Mutations in a minibinder designed against an ADP-ribosyltransferase

The target was an ADP-ribosyltransferase, or one domain of it: MSSPRTLPAARYFHGGVPGLAPGGLLLPPETTGTARTLTADVLDMGGAARLDRVYVTGAREVARVYAALYPDGALYEVVPDGDLVADPDCLVAGVSWECPAARVVRVVDPVVLERARPFEAWLRKLDRATGEAGTA

The starting design was a 90-residue minibinder: SKEALKELVKALKEAAKEASREGPNSPEQKKDFKTIMKLLEEIVKLLKGNPEGRALILQVFMIALFAFPNNPELRKEAIDAFAKFAKQLQ

Folding the sequences together gives this model.
Amino acid sequence: MSSPRTLPAARYFHGGVPGLAPGGLLLPPETTGTARTLTADVLDMGGAARLDRVYVTGAREVARVYAALYPDGALYEVVPDGDLVADPDCLVAGVSWECPAARVVRVVDPVVLERARPFEAWLRKLDRATGEAGTA
Amino acid sequence: SKEALKELVKALKEAAKEASREGPNSPEQKKDFKTIMKLLEEIVKLLKGNPEGRALILQVFMIALFAFPNNPELRKEAIDAFAKFAKQLQ
């Protein structure tokens, strides 16, 4: 009983690789052949990172922070395809989920630049968005 | 080294998981907060000067922030510490 149950979000968002259009299919890096980055290598440590999964969140602004992790990353509204399972690397209940695939329904922001804000601004955004997101 | 970084991130994930189960402002939570901040500082030192390290640093700060879901004041304190660590990267 480490966290309360959360309701499914009405909408889901994904921050990630740029260049997808509405109708486009979000597939895991293992399927797309995306080269492993230093981040992927390090996050795979401890057995939690999944290269066969897509990560989605009910919180648009959390997804925007995730988009900032990618070069010229983009923010999408998506419909998950397959079962949603809580992201084992996200310890705040109801924020992050993993699924086998997702479909882009809208490009919310075609370019999110990490360098456009200092780190503390991204982290304050994340903290605010996470506090609002528990069930949204 | 890559091996040292992997071990620090693993330790960070384990400490964050433990911290997330602890009562707000318990002695255990305060101890784990200090441990997490020390781990983050070591990770930042290993990534200093690495242009690919910025995204990883942001992501490990996110892991650490999520370690305190029941303590908004510690999250604010953590963000202030993260800002100081980030300035040391320059």

No binding was measured; all structures and outcomes described here are computed predictions.

Candidate 1 introduced K10R+R54I+L58I+A83W into the starting design, the first incumbent. In binder helix 3, R54 formed a salt bridge with target E114 and touched F119, while L58 lay against target L69, F119, W122 and L123. Binder A83 touched target E120; K10 had no stable partner. Versus the incumbent, the candidate was predicted to bind far worse. No reliable pose emerged, possibly reflecting the lost charge pair and a branched isoleucine fitting its site poorly.

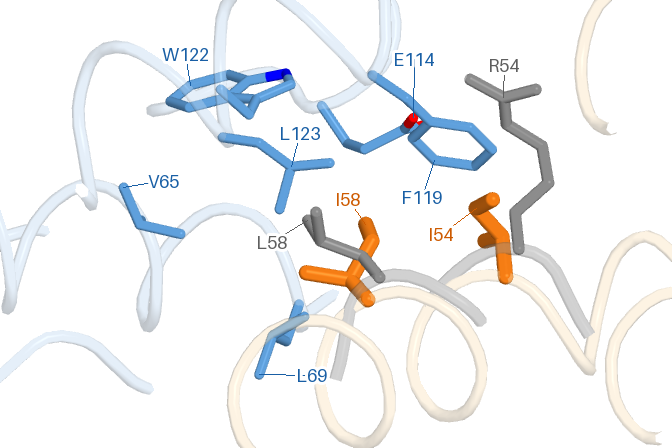
L58I and R54I overlaid on the incumbent's pose near target L69, E114 and F119, with old side chains gray, new ones orange and target residues blue. Throughout, dashed lines are the polar contacts of just the one model drawn; a bond that most other predictions lack is treated as absent in the text.

Candidate 2 carried K2R+E52R+L58F+R75E. Besides hydrophobic L58, it altered binder K2 and R75, salt-bridged to target D41 and D127 respectively, and E52, which grazed target L38. Predicted binding deteriorated sharply, and the complex could not be modelled confidently. A glutamate facing target D127 would plausibly replace attraction with repulsion.

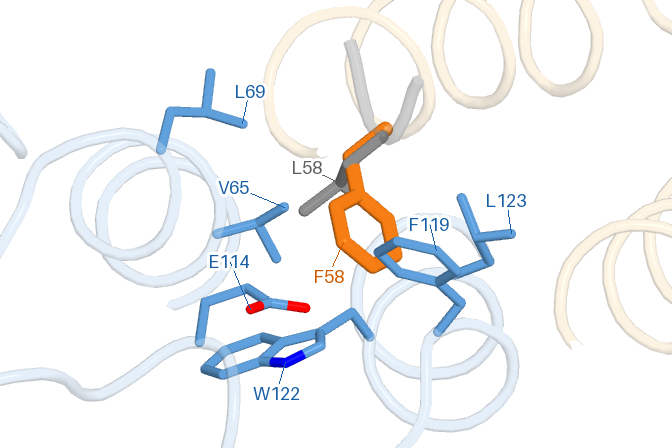
L58F overlaid on the incumbent's pose near target L69, F119 and W122.

Candidate 3, L5Q+K6Y+L58F, paired the same phenylalanine with changes in helix 1, where binder L5 touched target V42 and K6 touched M45. The substitutions reduced predicted affinity. Binder Y6 kept its contact but Q5 had none. Binder F58 reached target V65, yet both it and I57 lost target F119, suggesting that the ring disturbed local packing.

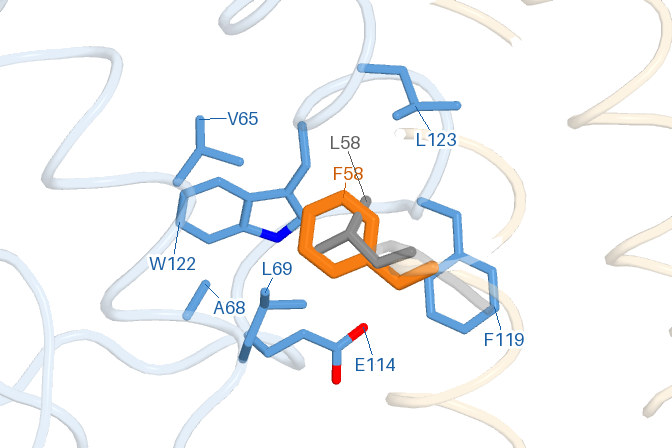
L58F among target V65, L69, F119 and W122.

Candidate 4 was L12M+L58A+I79K. Binder L12 had no stable target contact, L58 occupied its hydrophobic site, and I79 in helix 4 rested on target L123, R124 and D127. The prediction was a large loss for binding, without a dependable pose. Alanine probably left a cavity, and lysine may have been unwelcome beside target L123 and R124.

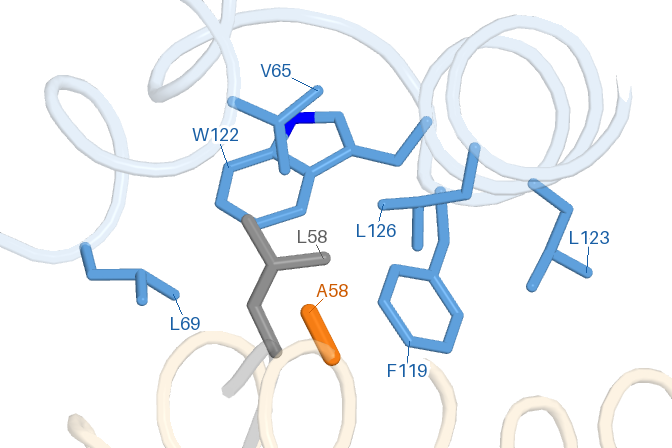
L58A with target L69, F119, W122 and L123.

Candidate 5, L12M+K17E+A55P+L58A, repeated two of those mutations and also changed binder K17, which brushed target L91, and A55, which touched target L69. With the incumbent as baseline, predicted affinity fell steeply. Binder A58 only skimmed target L69, P55 met T39, and E17 sat near the like-charged D89. Lost packing and repulsion were both plausible causes.

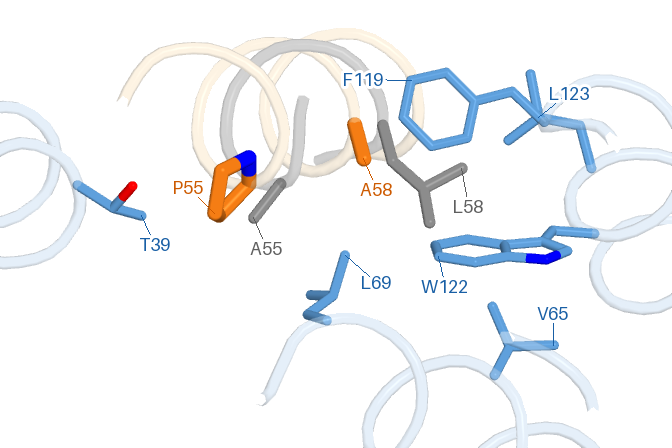
L58A and A55P near target T39, L69 and F119.

Candidate 6 combined E52K+F66L+A83V+A86K. Binder F66 lay on target C90, V92, L126 and T130; binder E52, A83 and A86 bordered target L38, E120 and F119, respectively. It was predicted to bind about as well as the incumbent, which was retained. Binder L66 kept all but target C90, and K86 exchanged F119 for a salt bridge to E120, while K2 lost its bridge to D41. Gains and losses may have cancelled.

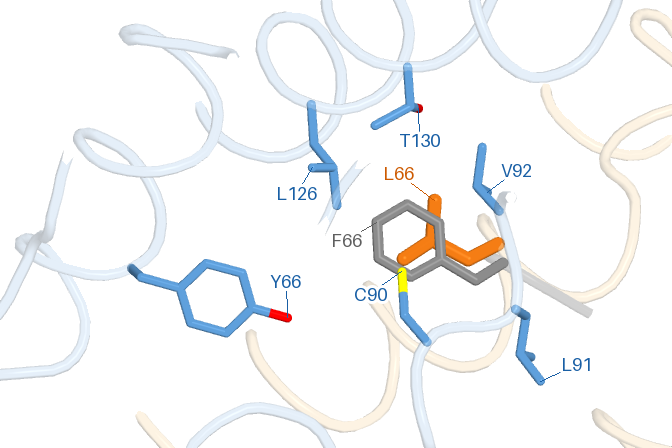
F66L beside target C90, V92, L126 and T130.

Candidate 7 was L5K+K13R+M62V. Binder L5 touched target V42, K13 hydrogen-bonded to the backbone of target L43 and M45, and M62 in helix 3 contacted target V65, Y66 and L126. Modelled binding deteriorated greatly. The pose shifted, binder V62 missed target V65, and those backbone bonds disappeared along with the contacts of binder K2 and K6. The binder appeared to have lost support in two helices at once.

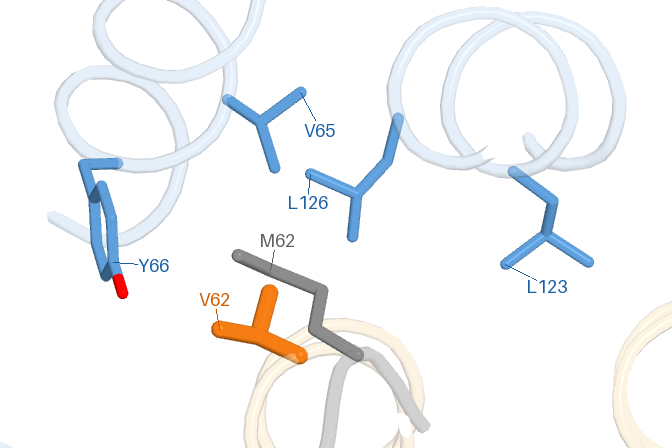
M62V facing target V65, Y66 and L126.

Candidate 8 carried A55P+L56V+Q59Y+Q88A. Binder A55 touched target L69, L56 touched T39 and V42, and Q59 touched L43 and L69; binder Q88 had no stable partner. These substitutions enhanced predicted affinity, and all were carried forward in the new incumbent. Binder P55 kept target L69, V56 met L38 and V42, and Y59 added V42 to the glutamine's contacts. An aromatic ring plausibly covered this nonpolar surface better than an amide, although no mutation was isolated. The presence of A55P suggested that proline alone had not undone candidate 5.

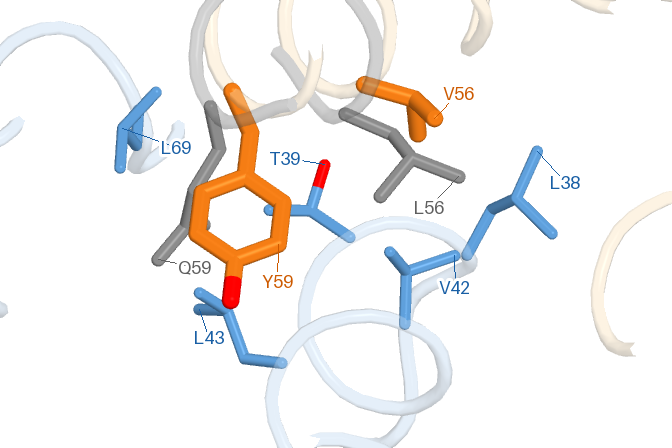
L56V and Q59Y against target L38, V42, L43 and L69.

Candidate 9, K6F+R54W+L58Y+R75K, altered binder K6 on target M45, L58 in its hydrophobic site, and the arginines paired with target E114 and D127. The model indicated a major loss for binding and gave no trustworthy pose. Two large rings near target F119 may have crowded the site while removing the E114 salt bridge.

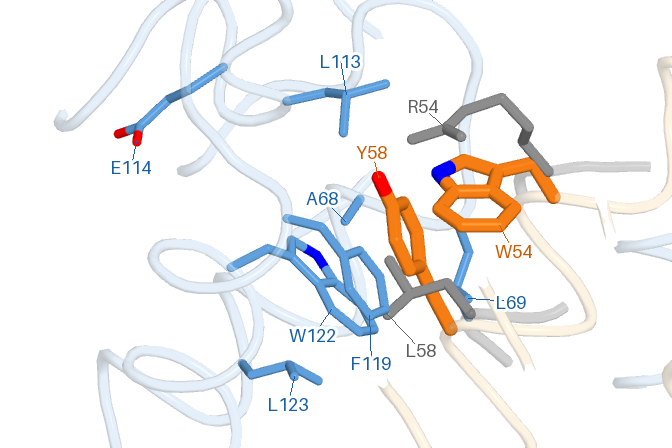
L58Y and R54W near target E114, F119 and W122.

Candidate 10 was V9L+V56I+I57L. Binder V9 touched target V42, V56 touched L38 and V42, and I57 touched F119. Relative to the incumbent, predicted affinity rose, and this candidate replaced it with all three mutations. Each position kept its partners. Elsewhere, binder A16 gained target L91, K17 bonded to the P88 backbone and P55 reached E114, though some packing was lost, including binder L58 on target L69. Slightly larger aliphatic side chains around target V42 may have seated the helices better.

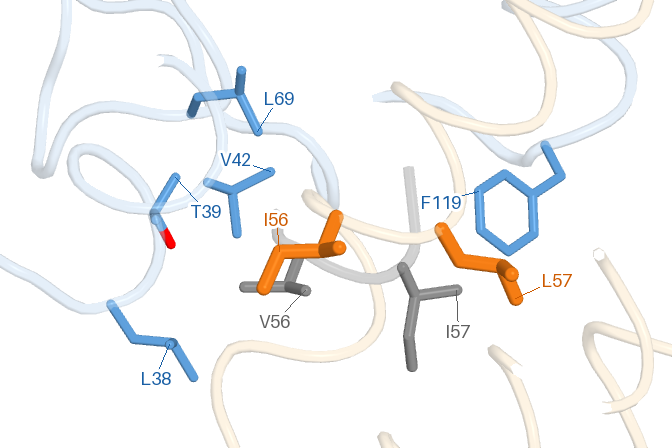
V56I and I57L with target L38, V42 and F119.

Candidate 11 carried L9Q+R54Y+Y59M+F82M. Binder L9 touched target V42, R54 paired with E114, Y59 now spanned V42, L43, V65, Y66 and L69, and F82 touched L123. It was predicted to bind far worse than the incumbent, with no confident placement. Removing a salt bridge and two broad rings while adding polarity at target V42 probably weakened several supports together.

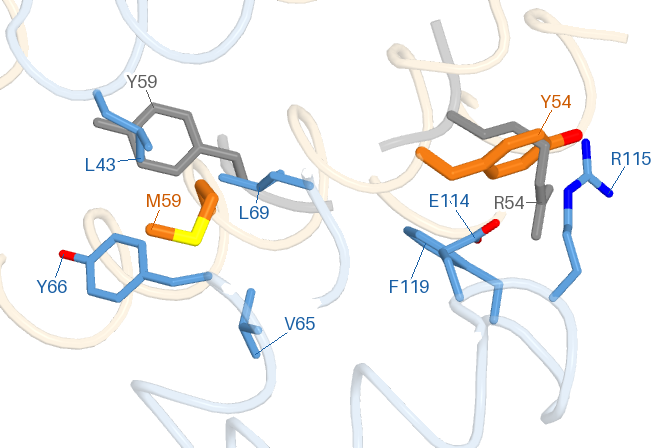
Y59M and R54Y near target L43, Y66, L69 and E114.

Candidate 12 was F61V+M62S+A86S. Binder F61 lay on target F119 and L123, M62 on target V62, V65, Y66 and L126, and A86 on target F119. Computed binding declined sharply. Binder S86 kept its contact, but V61 only grazed the target and S62 retained just L126. The smaller residues probably left the hydrophobic center underfilled.

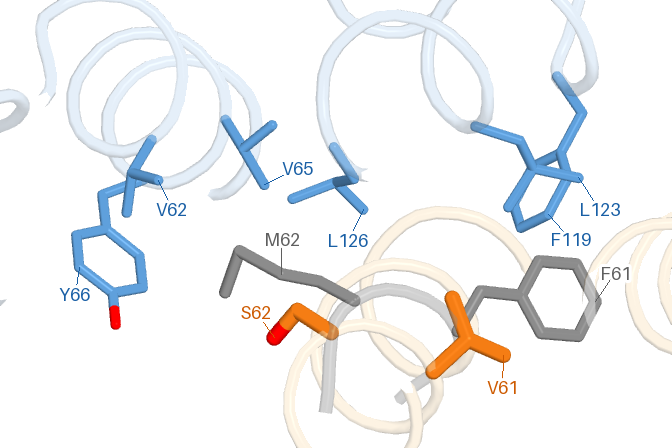
M62S and F61V opposite target Y66, F119, L123 and L126.

Candidate 13, E52H+P55S+F61W, changed binder E52 on target L38, P55 on L69 and E114, and F61 on F119 and L123. The substitutions greatly reduced predicted affinity. Binder H52 kept its partner, whereas S55 lost target E114, W61 lost F119 and neighboring L58 lost W122. Tryptophan may have disrupted this aromatic cluster, though serine could also have contributed.

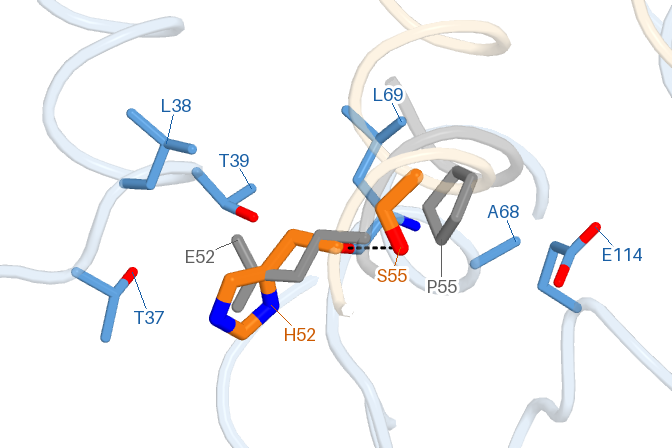
P55S and E52H beside target L38, L69 and E114.

Candidate 14 combined R54S+M62F+R75M+F82Y. The binder arginines paired with target E114 and D127, M62 sat between target Y66 and L126, and F82 touched target L123. The result was a large predicted loss for binding, and the pose was unresolved. Neither salt bridge could survive, and a rigid ring may have fitted less well than flexible methionine.

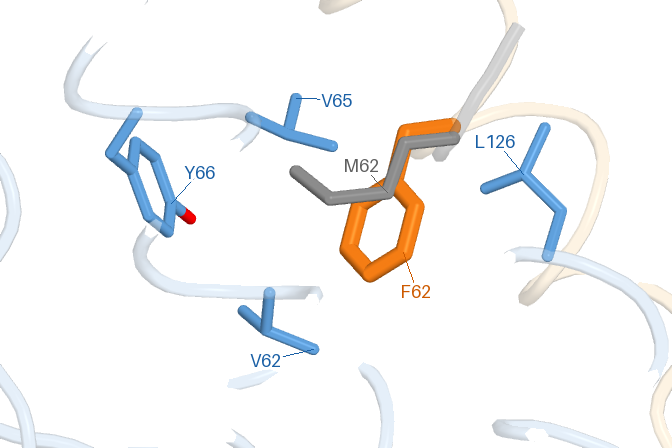
M62F among target V62, V65, Y66 and L126.

Candidate 15, K17Y+R54F+M62W+P69N, again changed binder R54 and M62, along with K17, bonded to the target P88 backbone, and loop residue P69, which touched target V92. Against the incumbent, predicted affinity dropped steeply. Binder W62 kept the methionine's partners and added target A129, but F54 lost E114, Y17 had no stable contact and N69 left V92. Extra bulk apparently did not compensate for these losses.

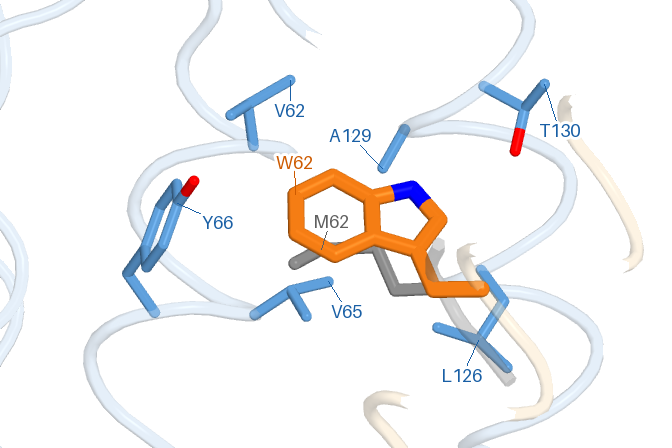
M62W among target V65, Y66, L126 and A129.

Candidate 16 was L5A+L9K+E52V+P69Y. Binder L5 skimmed target V42 and M45, while binder L9, E52 and P69 touched target V42, L38 and V92, respectively. It was expected to bind far worse than the incumbent and yielded no credible pose. A charge against target V42 was one likely liability; replacing proline may also have loosened the binder's loop.

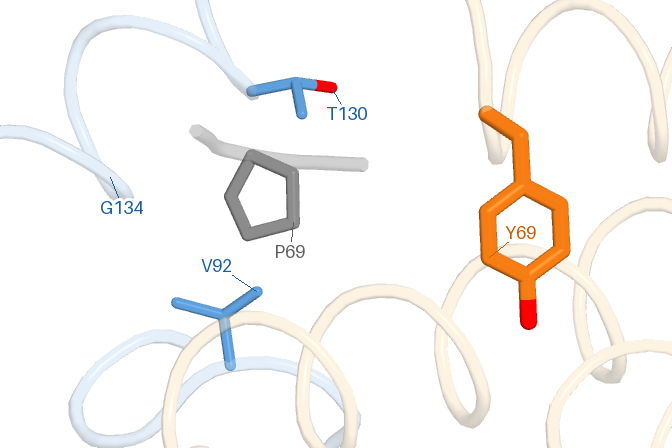
P69Y overlaid on the incumbent's pose near target V92, T130 and G134.

Candidate 17 carried L9I+I63V+F66M+R75Y. Binder L9 touched target V42, I63 touched L91, F66 spanned target V62, L91, V92, V95 and T130, and R75 paired with target D127. Predicted binding worsened greatly. Binder I9 added target M45, but V63 scarcely reached L91 and M66 kept only L91 and V92. Binder Y75 hydrogen-bonded to target D127 and T130, which seemingly could not offset the lost charge pair and thinner packing.

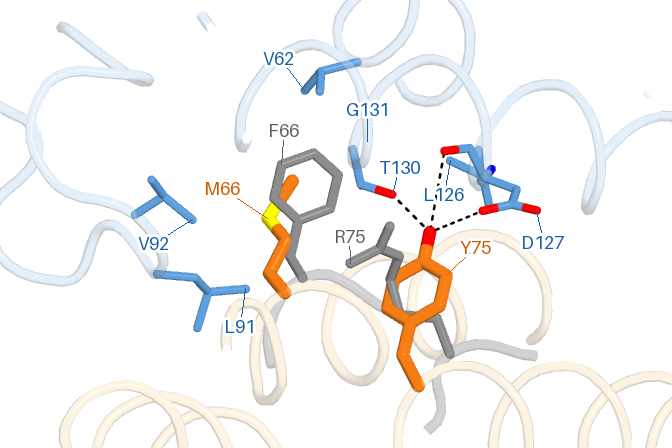
F66M and R75Y near target L91, V92, D127 and T130.

Candidate 18 was L9F+K10I+E52I. Binder L9 and E52 touched target V42 and L38, respectively, and K10 brushed G46. These substitutions lowered predicted affinity. Binder F9 added target M45, I10 settled on G46 and I52 kept L38, but binder A16 and K17 lost target L91 and P88. The added bulk may have nudged helix 1 away from that target loop.

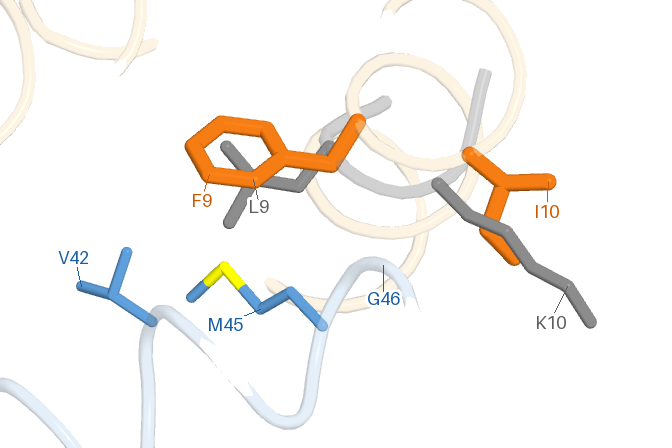
L9F and K10I against target V42, M45 and G46.

Candidate 19, L9M+A16F+L57F, changed binder residues touching target V42, L91 and F119, respectively. It amounted to a large predicted loss for binding. All three positions kept their partners, while binder Y59 lost target V42 and V65, and F66 lost L91. Other contacts formed, however, so the contacts did not readily explain so large a decline.

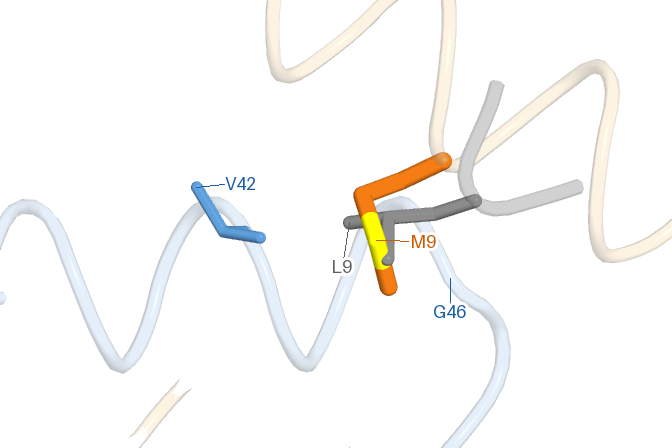
L9M beside target V42 and G46.

Candidate 10 was the best design overall, differing from the start by V9L+A55P+L56I+I57L+Q59Y+Q88A. It was predicted to bind far better than the starting design, with a confidently modelled interface.

Its sequence was: SKEALKELLKALKEAAKEASREGPNSPEQKKDFKTIMKLLEEIVKLLKGNPEGRPILLYVFMIALFAFPNNPELRKEAIDAFAKFAKALQ

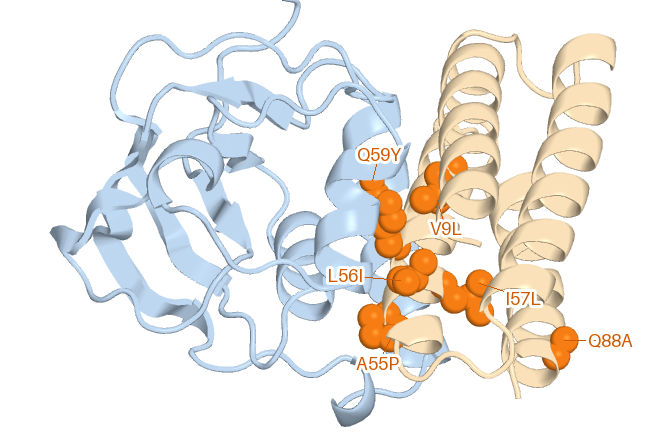
The final complex, with the target pale blue, the binder pale orange and side chains differing from the start as orange spheres.

The predictions favored a closely fitted hydrophobic face on binder helix 3, although mutations always came in groups and individual preferences remain inferences. Binder L58 suited target V65, F119 and W122, and flexible M62 suited target V62, V65, Y66 and L126; every candidate replacing either fared worse, whether the substitute was smaller or larger. Aromatic Y59 covered target V42, L43 and L69, and F61 covered F119 and L123. Medium aliphatic residues were favored at binder positions 9 and 56, by target V42, and at 57, by target F119, with proline accommodated at 55. Binder position 66, by target V92, accepted phenylalanine and, in one earlier combination, leucine.

Around this core, the predictions favored arginines at binder positions 54 and 75, paired with target E114 and D127, and nonpolar I79 and F82 against target L123. They disfavored removing those salt bridges, shrinking the central side chains, placing polar groups against target V42, and putting acids near target D89 or D127. Added bulk was no dependable route to better predicted binding, even when it created new contacts.